# Mutating a helical minibinder against a Pseudomonadota transposase

The target is a transposase from Pseudomonadota, possibly a single domain of it: MDYFQGVVAEYLRADRSMFVNPEILLQLDEGVGPKKGRFWYCDLMAVSFRERSVYLCEVTYSTSASALIKRLGSWRTHWPELKTAICRDCNIASDWPILPWVFLPETHKAVYDRKLLALGLSKHSGMPAPRFTALEGVVPWKYRTWDRVSEAHKSHSP

The starting minibinder is: MTERERLERKFEERFEHLMEFLENIRELYEEDGTPPSPEELMEAFFAAFRSHARQRPYHEAALEEEEEEQ

All structures here are computed, and each mutation's effect is inferred from a prediction of the interface rather than measured.

## Trial 1: Y58R

Y58R, in the binder's second helix, is a large predicted loss against the starting design. The tyrosine rests against target L25, Q27 and D89 and hydrogen-bonds to target R88 and D89. With arginine, the binder cannot be placed reliably. Arginine might look like a partner for the acidic D89, but it probably substitutes poorly for a ring lying against leucine.

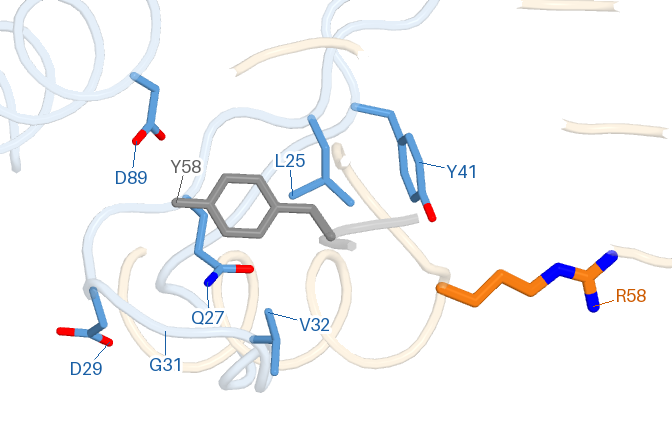
Y58R laid onto the earlier pose near target L25, Q27 and D89, with the old side chain gray, the new one orange and target residues blue. Throughout, dashed lines are the polar contacts of just the one model drawn; the description keeps to bonds found in a majority of the models.

## Trial 2: R14I and L41Y

Combining R14I in helix 1 with L41Y in helix 2 is computed to be unfavorable. Binder R14 hydrogen-bonds to the backbone of target P22 and E23, while binder L41 has no consistent target contact. The variant gives no dependable pose. Isoleucine cannot make those side-chain hydrogen bonds, a plausible cause, although the two mutations are not separated.

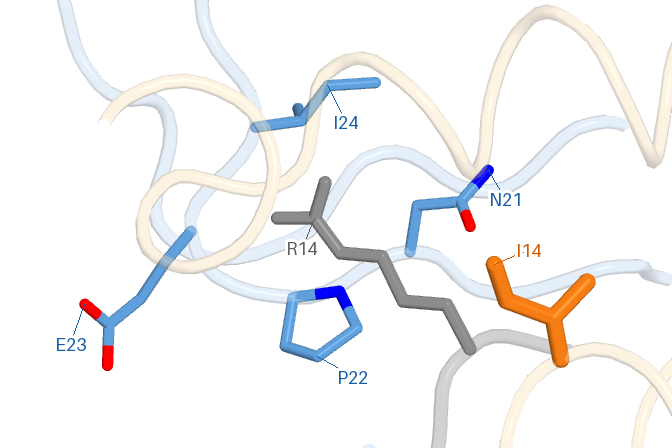
R14I beside target N21, P22, E23 and I24.

## Trial 3: R14Y and E27D

With R14Y and E27D, both in helix 1, the design is a much poorer predicted binder. The pair alters the arginine that reaches the target backbone and the glutamate that forms a salt bridge with target R16. The resulting placement is too uncertain to read. Tyrosine lacks arginine's array of hydrogen-bond donors and aspartate is shorter than glutamate, so either could contribute.

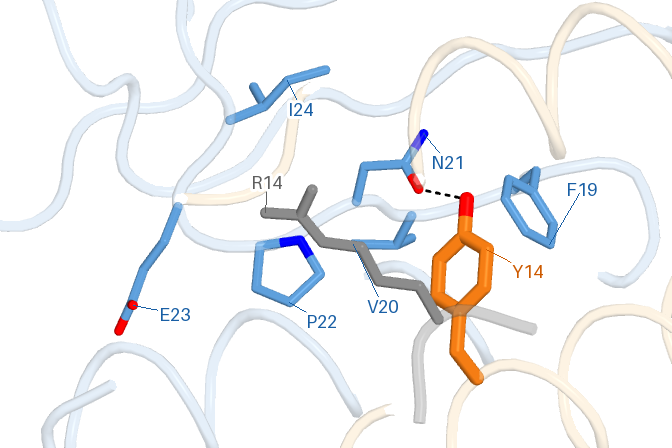
R14Y alongside the target stretch from F19 to I24.

## Trial 4: Q55L

The predicted effect of Q55L, in helix 2, is negative. The glutamine does two jobs, lying against target I24 and L25 and hydrogen-bonding to the backbone of L25. Leucine could suit those nonpolar neighbors, yet no trustworthy pose emerges. The likely problem is that it leaves a polar backbone group without its partner.

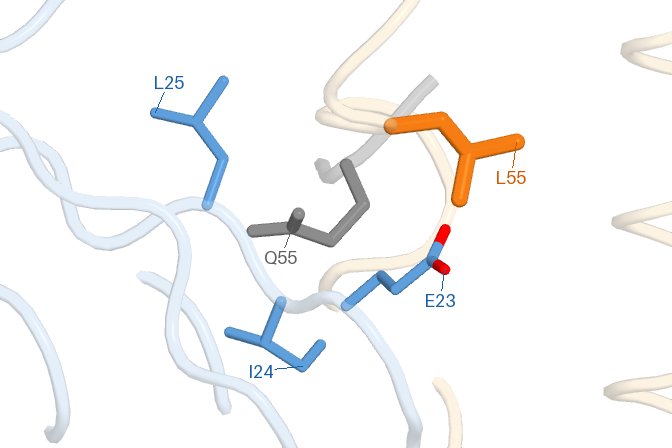
Q55L superimposed on the earlier pose, with target E23, I24 and L25.

## Trial 5: Q55M

Q55M is predicted to be severely damaging relative to the starting design. Methionine is unbranched and flexible, closer to glutamine in shape, but the binder's position again becomes uncertain. Both replacements lack the amide, which suggests that the bond to the target L25 backbone matters. The contacts do not explain why methionine costs more.

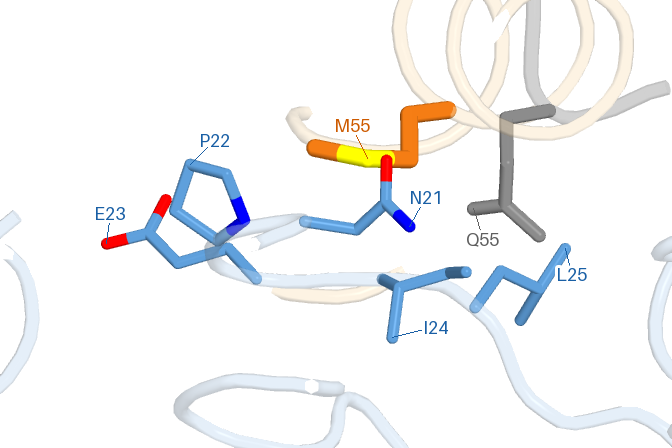
Q55M next to target residues N21 through L25.

## Trial 6: N24D and Y58R

Pairing N24D in helix 1 with Y58R is computed to be highly unfavorable. In the starting design, binder N24 lies against target R16, so an aspartate could in principle add a charge attraction. No reliable pose is available to check this. Since Y58R alone produces a large loss, the trial says little about N24D.

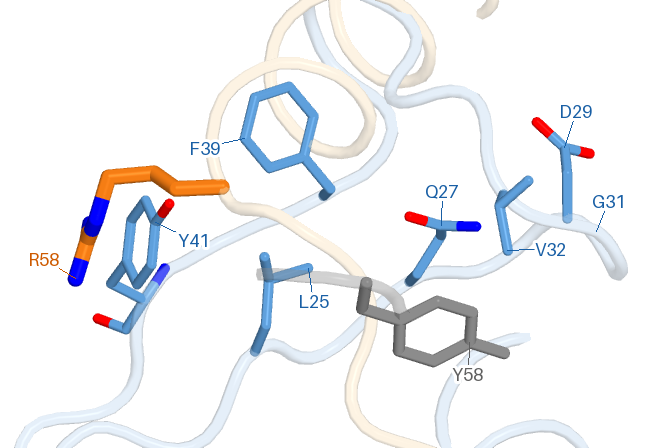
Y58R overlaid on the earlier pose, near target L25, Q27, V32 and Y41.

## Trial 7: A48S

A48S, in helix 2, brings a large predicted loss, leaving the starting design as the running best. The alanine's methyl group sits against target F19, and the serine variant has no well-defined placement. Only a hydroxyl is added, but burying one against a phenylalanine ring probably costs hydration without supplying a good hydrogen bond in return.

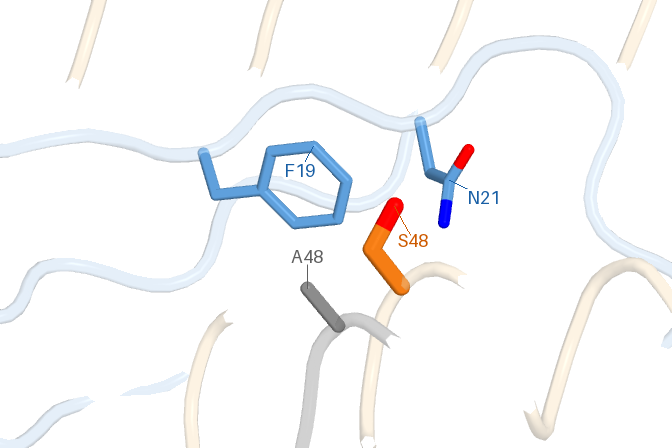
A48S laid onto the earlier pose beside target F19 and N21.

## Trial 8: P35L and A62L

P35L in the binder's connecting loop and A62L in helix 2 together give a large predicted gain. Binder A62 only grazes target L25, P34 and Y41. Leucine settles against all of these and also reaches target F39, apparently filling a nonpolar patch that a methyl group leaves mostly uncovered.

Binder position 35 makes no consistent target contact before or after. The contacts therefore point toward A62L, but removing a proline can change a loop's behavior, and neither mutation is tested alone. Both are carried forward in the new running best.

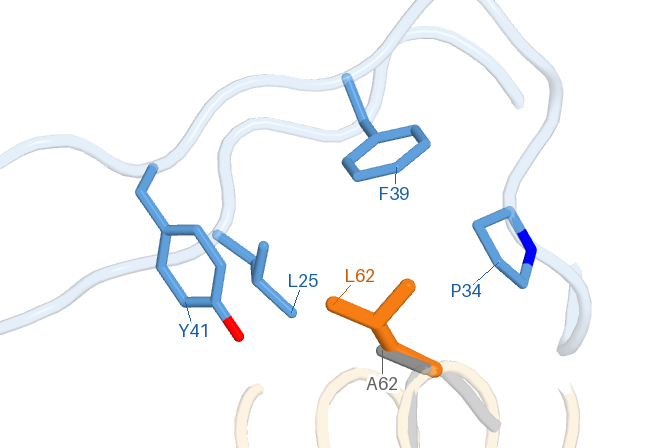
A62L among target L25, P34, F39 and Y41.

## Trial 9: Y58L and E65D

Against the new running best, Y58L with E65D, both in helix 2, has a strongly negative predicted effect. Leucine keeps none of the tyrosine's contacts with target L25, Q27, R88 and D89, and aspartate loses the glutamate's glancing contact with target P34.

The binder also shifts. Its R50 and R54 find new contacts, but its K10 loses the salt bridge to target E23, and its R14 lets go of the target backbone. Y58L is the likelier cause, suggesting that hydrophobicity alone is insufficient there, though E65D may contribute.

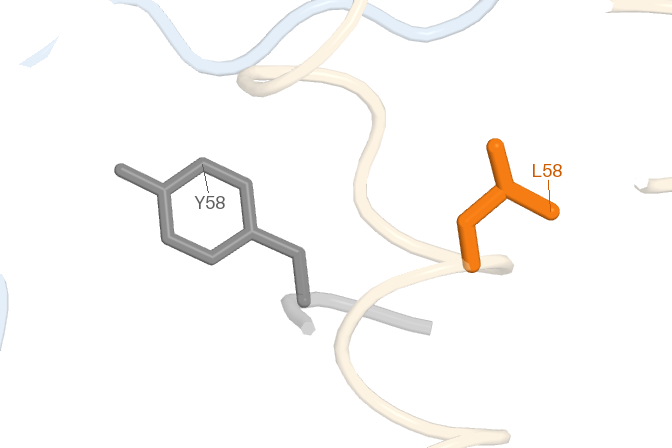
Y58L, with the old binder laid onto the new pose.

## Trial 10: F21Y and L28W

The helix 1 mutations F21Y and L28W make a far poorer predicted binder. Binder F21 lies against target S17, M18, F19 and F49, and tyrosine keeps all but F49. Binder L28 touches target R16 and S17, whereas tryptophan lies against target F49 and R50 in a shifted pose.

On helix 2, binder A47 loses target F49, and binder R50 loses its hydrogen bond to the target R88 backbone. The added bulk may push the helices out of position, but the blame cannot be assigned to one mutation.

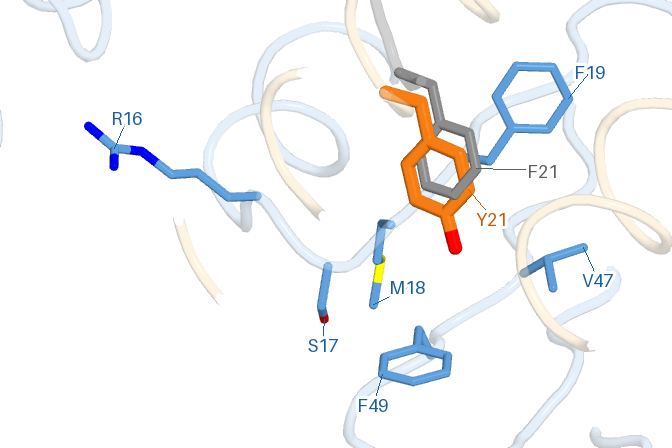
F21Y surrounded by target S17, M18, F19 and F49.

## Trial 11: T34E

T34E, in the binder's loop, is computed to be unfavorable. Neither threonine nor glutamate holds a steady contact with the target, although the distant hydrogen bond from binder Y58 to target R88 disappears. Local contacts do not explain the result, and an indirect effect through the loop is only a possibility.

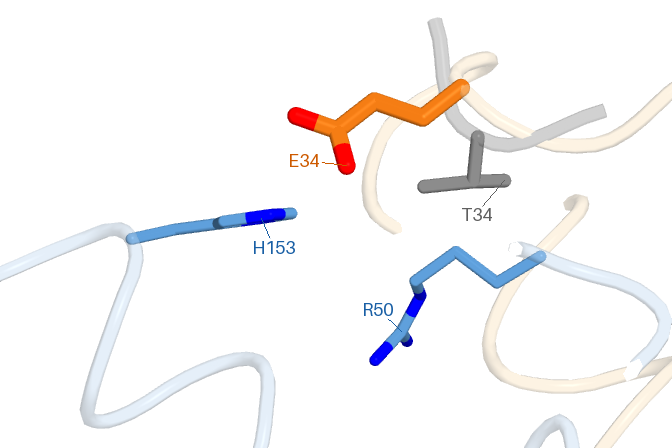
T34E with target R50 and H153.

## Trial 12: S51Y and H52Y

The neighboring helix 2 mutations S51Y and H52Y amount to a predicted loss. Binder S51 hydrogen-bonds to target N21 and touches target C90. Tyrosine gives up that bond and spreads over target F19, N21, I24 and C90. Binder position 52 has no regular target partner in either form.

Binder Y58 and A61 gain contacts with target G31 and V32, respectively, but hydrogen bonds are lost from binder Y58 to target R88 and from binder H59 to the target E23 backbone. A large ring at position 51 may disturb the rest of the helix, though H52Y could also be responsible.

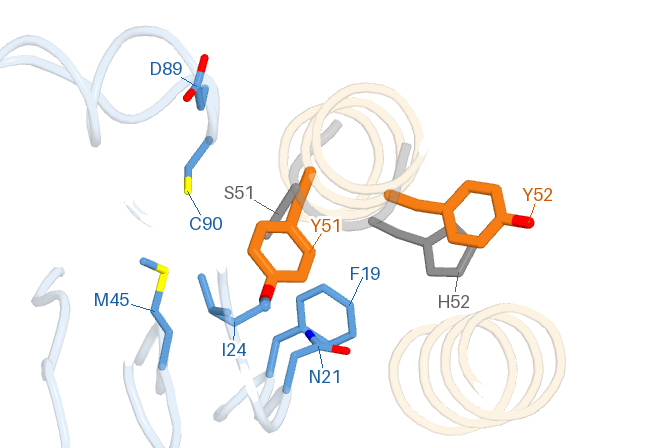
S51Y and H52Y with target F19, N21, I24 and C90.

## Trial 13: Y58R

Y58R, now made on the running best carrying L35 and L62, is again predicted to be very damaging. The ring that meets target L25, Q27 and D89 is gone, along with its hydroxyl, and the complex cannot be modelled with confidence. The added packing at binder L62 apparently does not make the tyrosine dispensable.

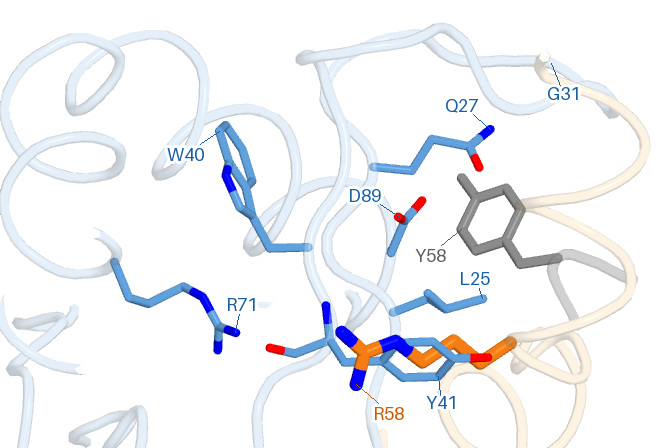
Y58R placed onto the earlier pose, with target L25, Q27, Y41 and D89.

## Trial 14: H59Y

H59Y, in helix 2, yields a poorer predicted binder. Histidine hydrogen-bonds to the backbone of target E23 and leans on target L25, while tyrosine only brushes E23. Neighboring binder Y58 loses its bond to target R88 and its packing against D89, and the salt bridge from binder E43 to target R52 also goes. The compact imidazole probably puts a hydrogen-bonding atom where the longer tyrosine cannot.

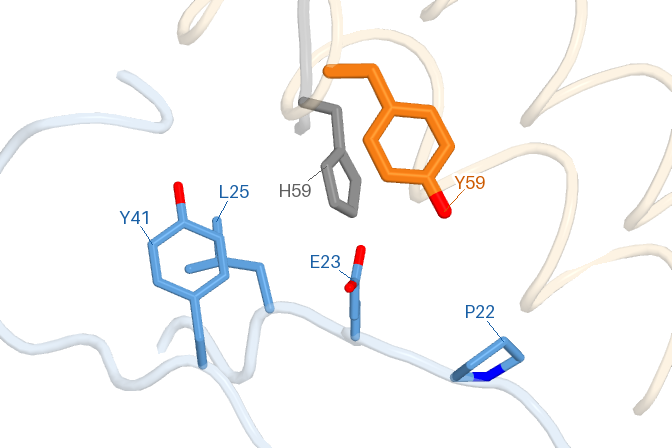
H59Y near target P22, E23, L25 and Y41.

## Trial 15: F21I

For F21I, the predicted effect is strongly negative. Isoleucine retains contact with target F19 and F49 but no longer reaches S17 and M18. Binder H17 picks up contacts with target F19 and the V20 backbone, while binder R50 loses its bond to the target R88 backbone. A short, branched side chain seems unable to cover this surface as a flat phenyl ring does.

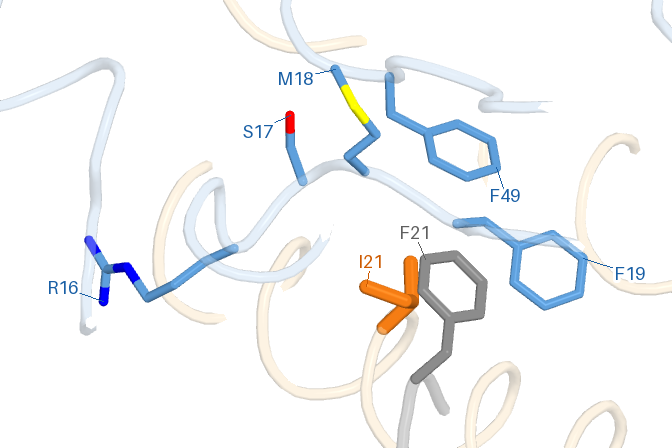
F21I beside target R16, S17, M18, F19 and F49.

## Trial 16: E27D

On its own, E27D is predicted to be damaging. The glutamate forms a salt bridge with target R16, which aspartate hardly reaches. Because the charge is unchanged and the side chain is one methylene shorter, reach is the likely explanation.

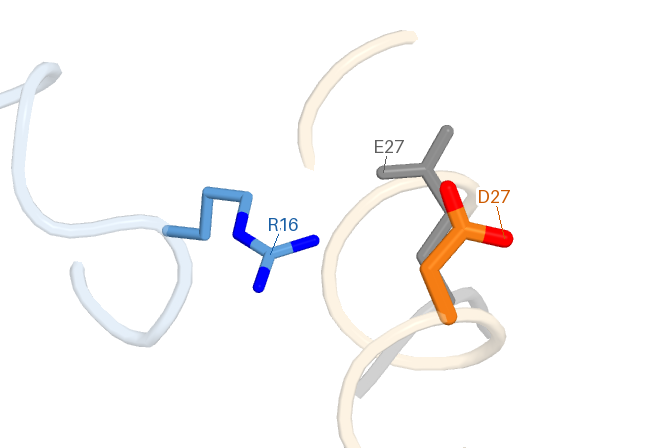
E27D and target R16.

## Trial 17: S51I

S51I is computed to be highly favorable and becomes the running best. Isoleucine gives up serine's hydrogen bond to target N21, keeps the contact with target C90, and adds packing against target F19 and M45. Farther along the helix, binder R54 gains a hydrogen bond to the target E30 backbone, and binder Y58 and A61 both meet target V32.

The surroundings of position 51 are largely nonpolar, so filling them appears to be worth more than the serine's bond. The tyrosine tried with H52Y also reaches target F19 but does not engage M45, which hints that shape matters as well as hydrophobicity.

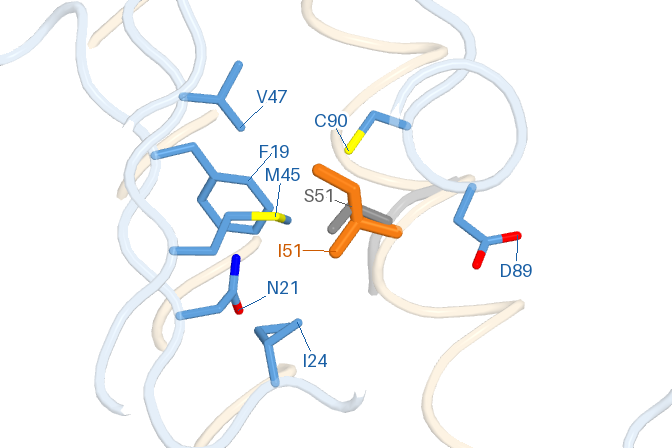
S51I among target F19, N21, M45 and C90.

## The design with P35L, S51I and A62L

The best design overall is a far better predicted binder than the start, and its interface is modelled with confidence.

Its sequence is: MTERERLERKFEERFEHLMEFLENIRELYEEDGTLPSPEELMEAFFAAFRIHARQRPYHEALLEEEEEEQ

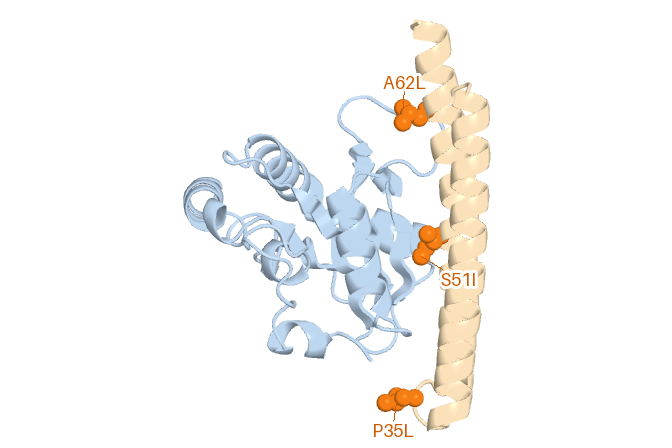
The final complex, with the target pale blue, the binder pale orange, and the side chains changed by P35L, S51I and A62L as orange spheres.

## What this target wants from a binder

The predictions favor medium-sized aliphatic side chains at two sites on helix 2. Binder I51 fits against target F19, M45 and C90, and its benefit is seen in isolation. Binder L62 covers target L25, P34, F39 and Y41, though its predicted gain is shared with P35L. Around target F19, the predictions also favor keeping phenylalanine at binder position 21 and alanine at 48.

Several positions appear to need both shape and hydrogen bonding. Binder Y58 is best left as tyrosine, packing against target L25 and bonding to R88 and D89. Binder Q55 and H59 supply polar groups to the backbone of target L25 and E23, respectively. Binder R14 serves the same stretch, although it is changed only alongside other mutations. At binder position 27, glutamate has the length to pair with target R16.

The predictions argue against replacing those backbone partners with nonpolar or larger aromatic residues, shortening E27, adding a hydroxyl at position 48, or removing the ring at 21 or 58. The bulky pairs F21Y with L28W and S51Y with H52Y are also disfavored, as is T34E in the loop. The most promising pattern is to enlarge a small residue facing an underfilled nonpolar patch while preserving the hydrogen bonds to the target's backbone.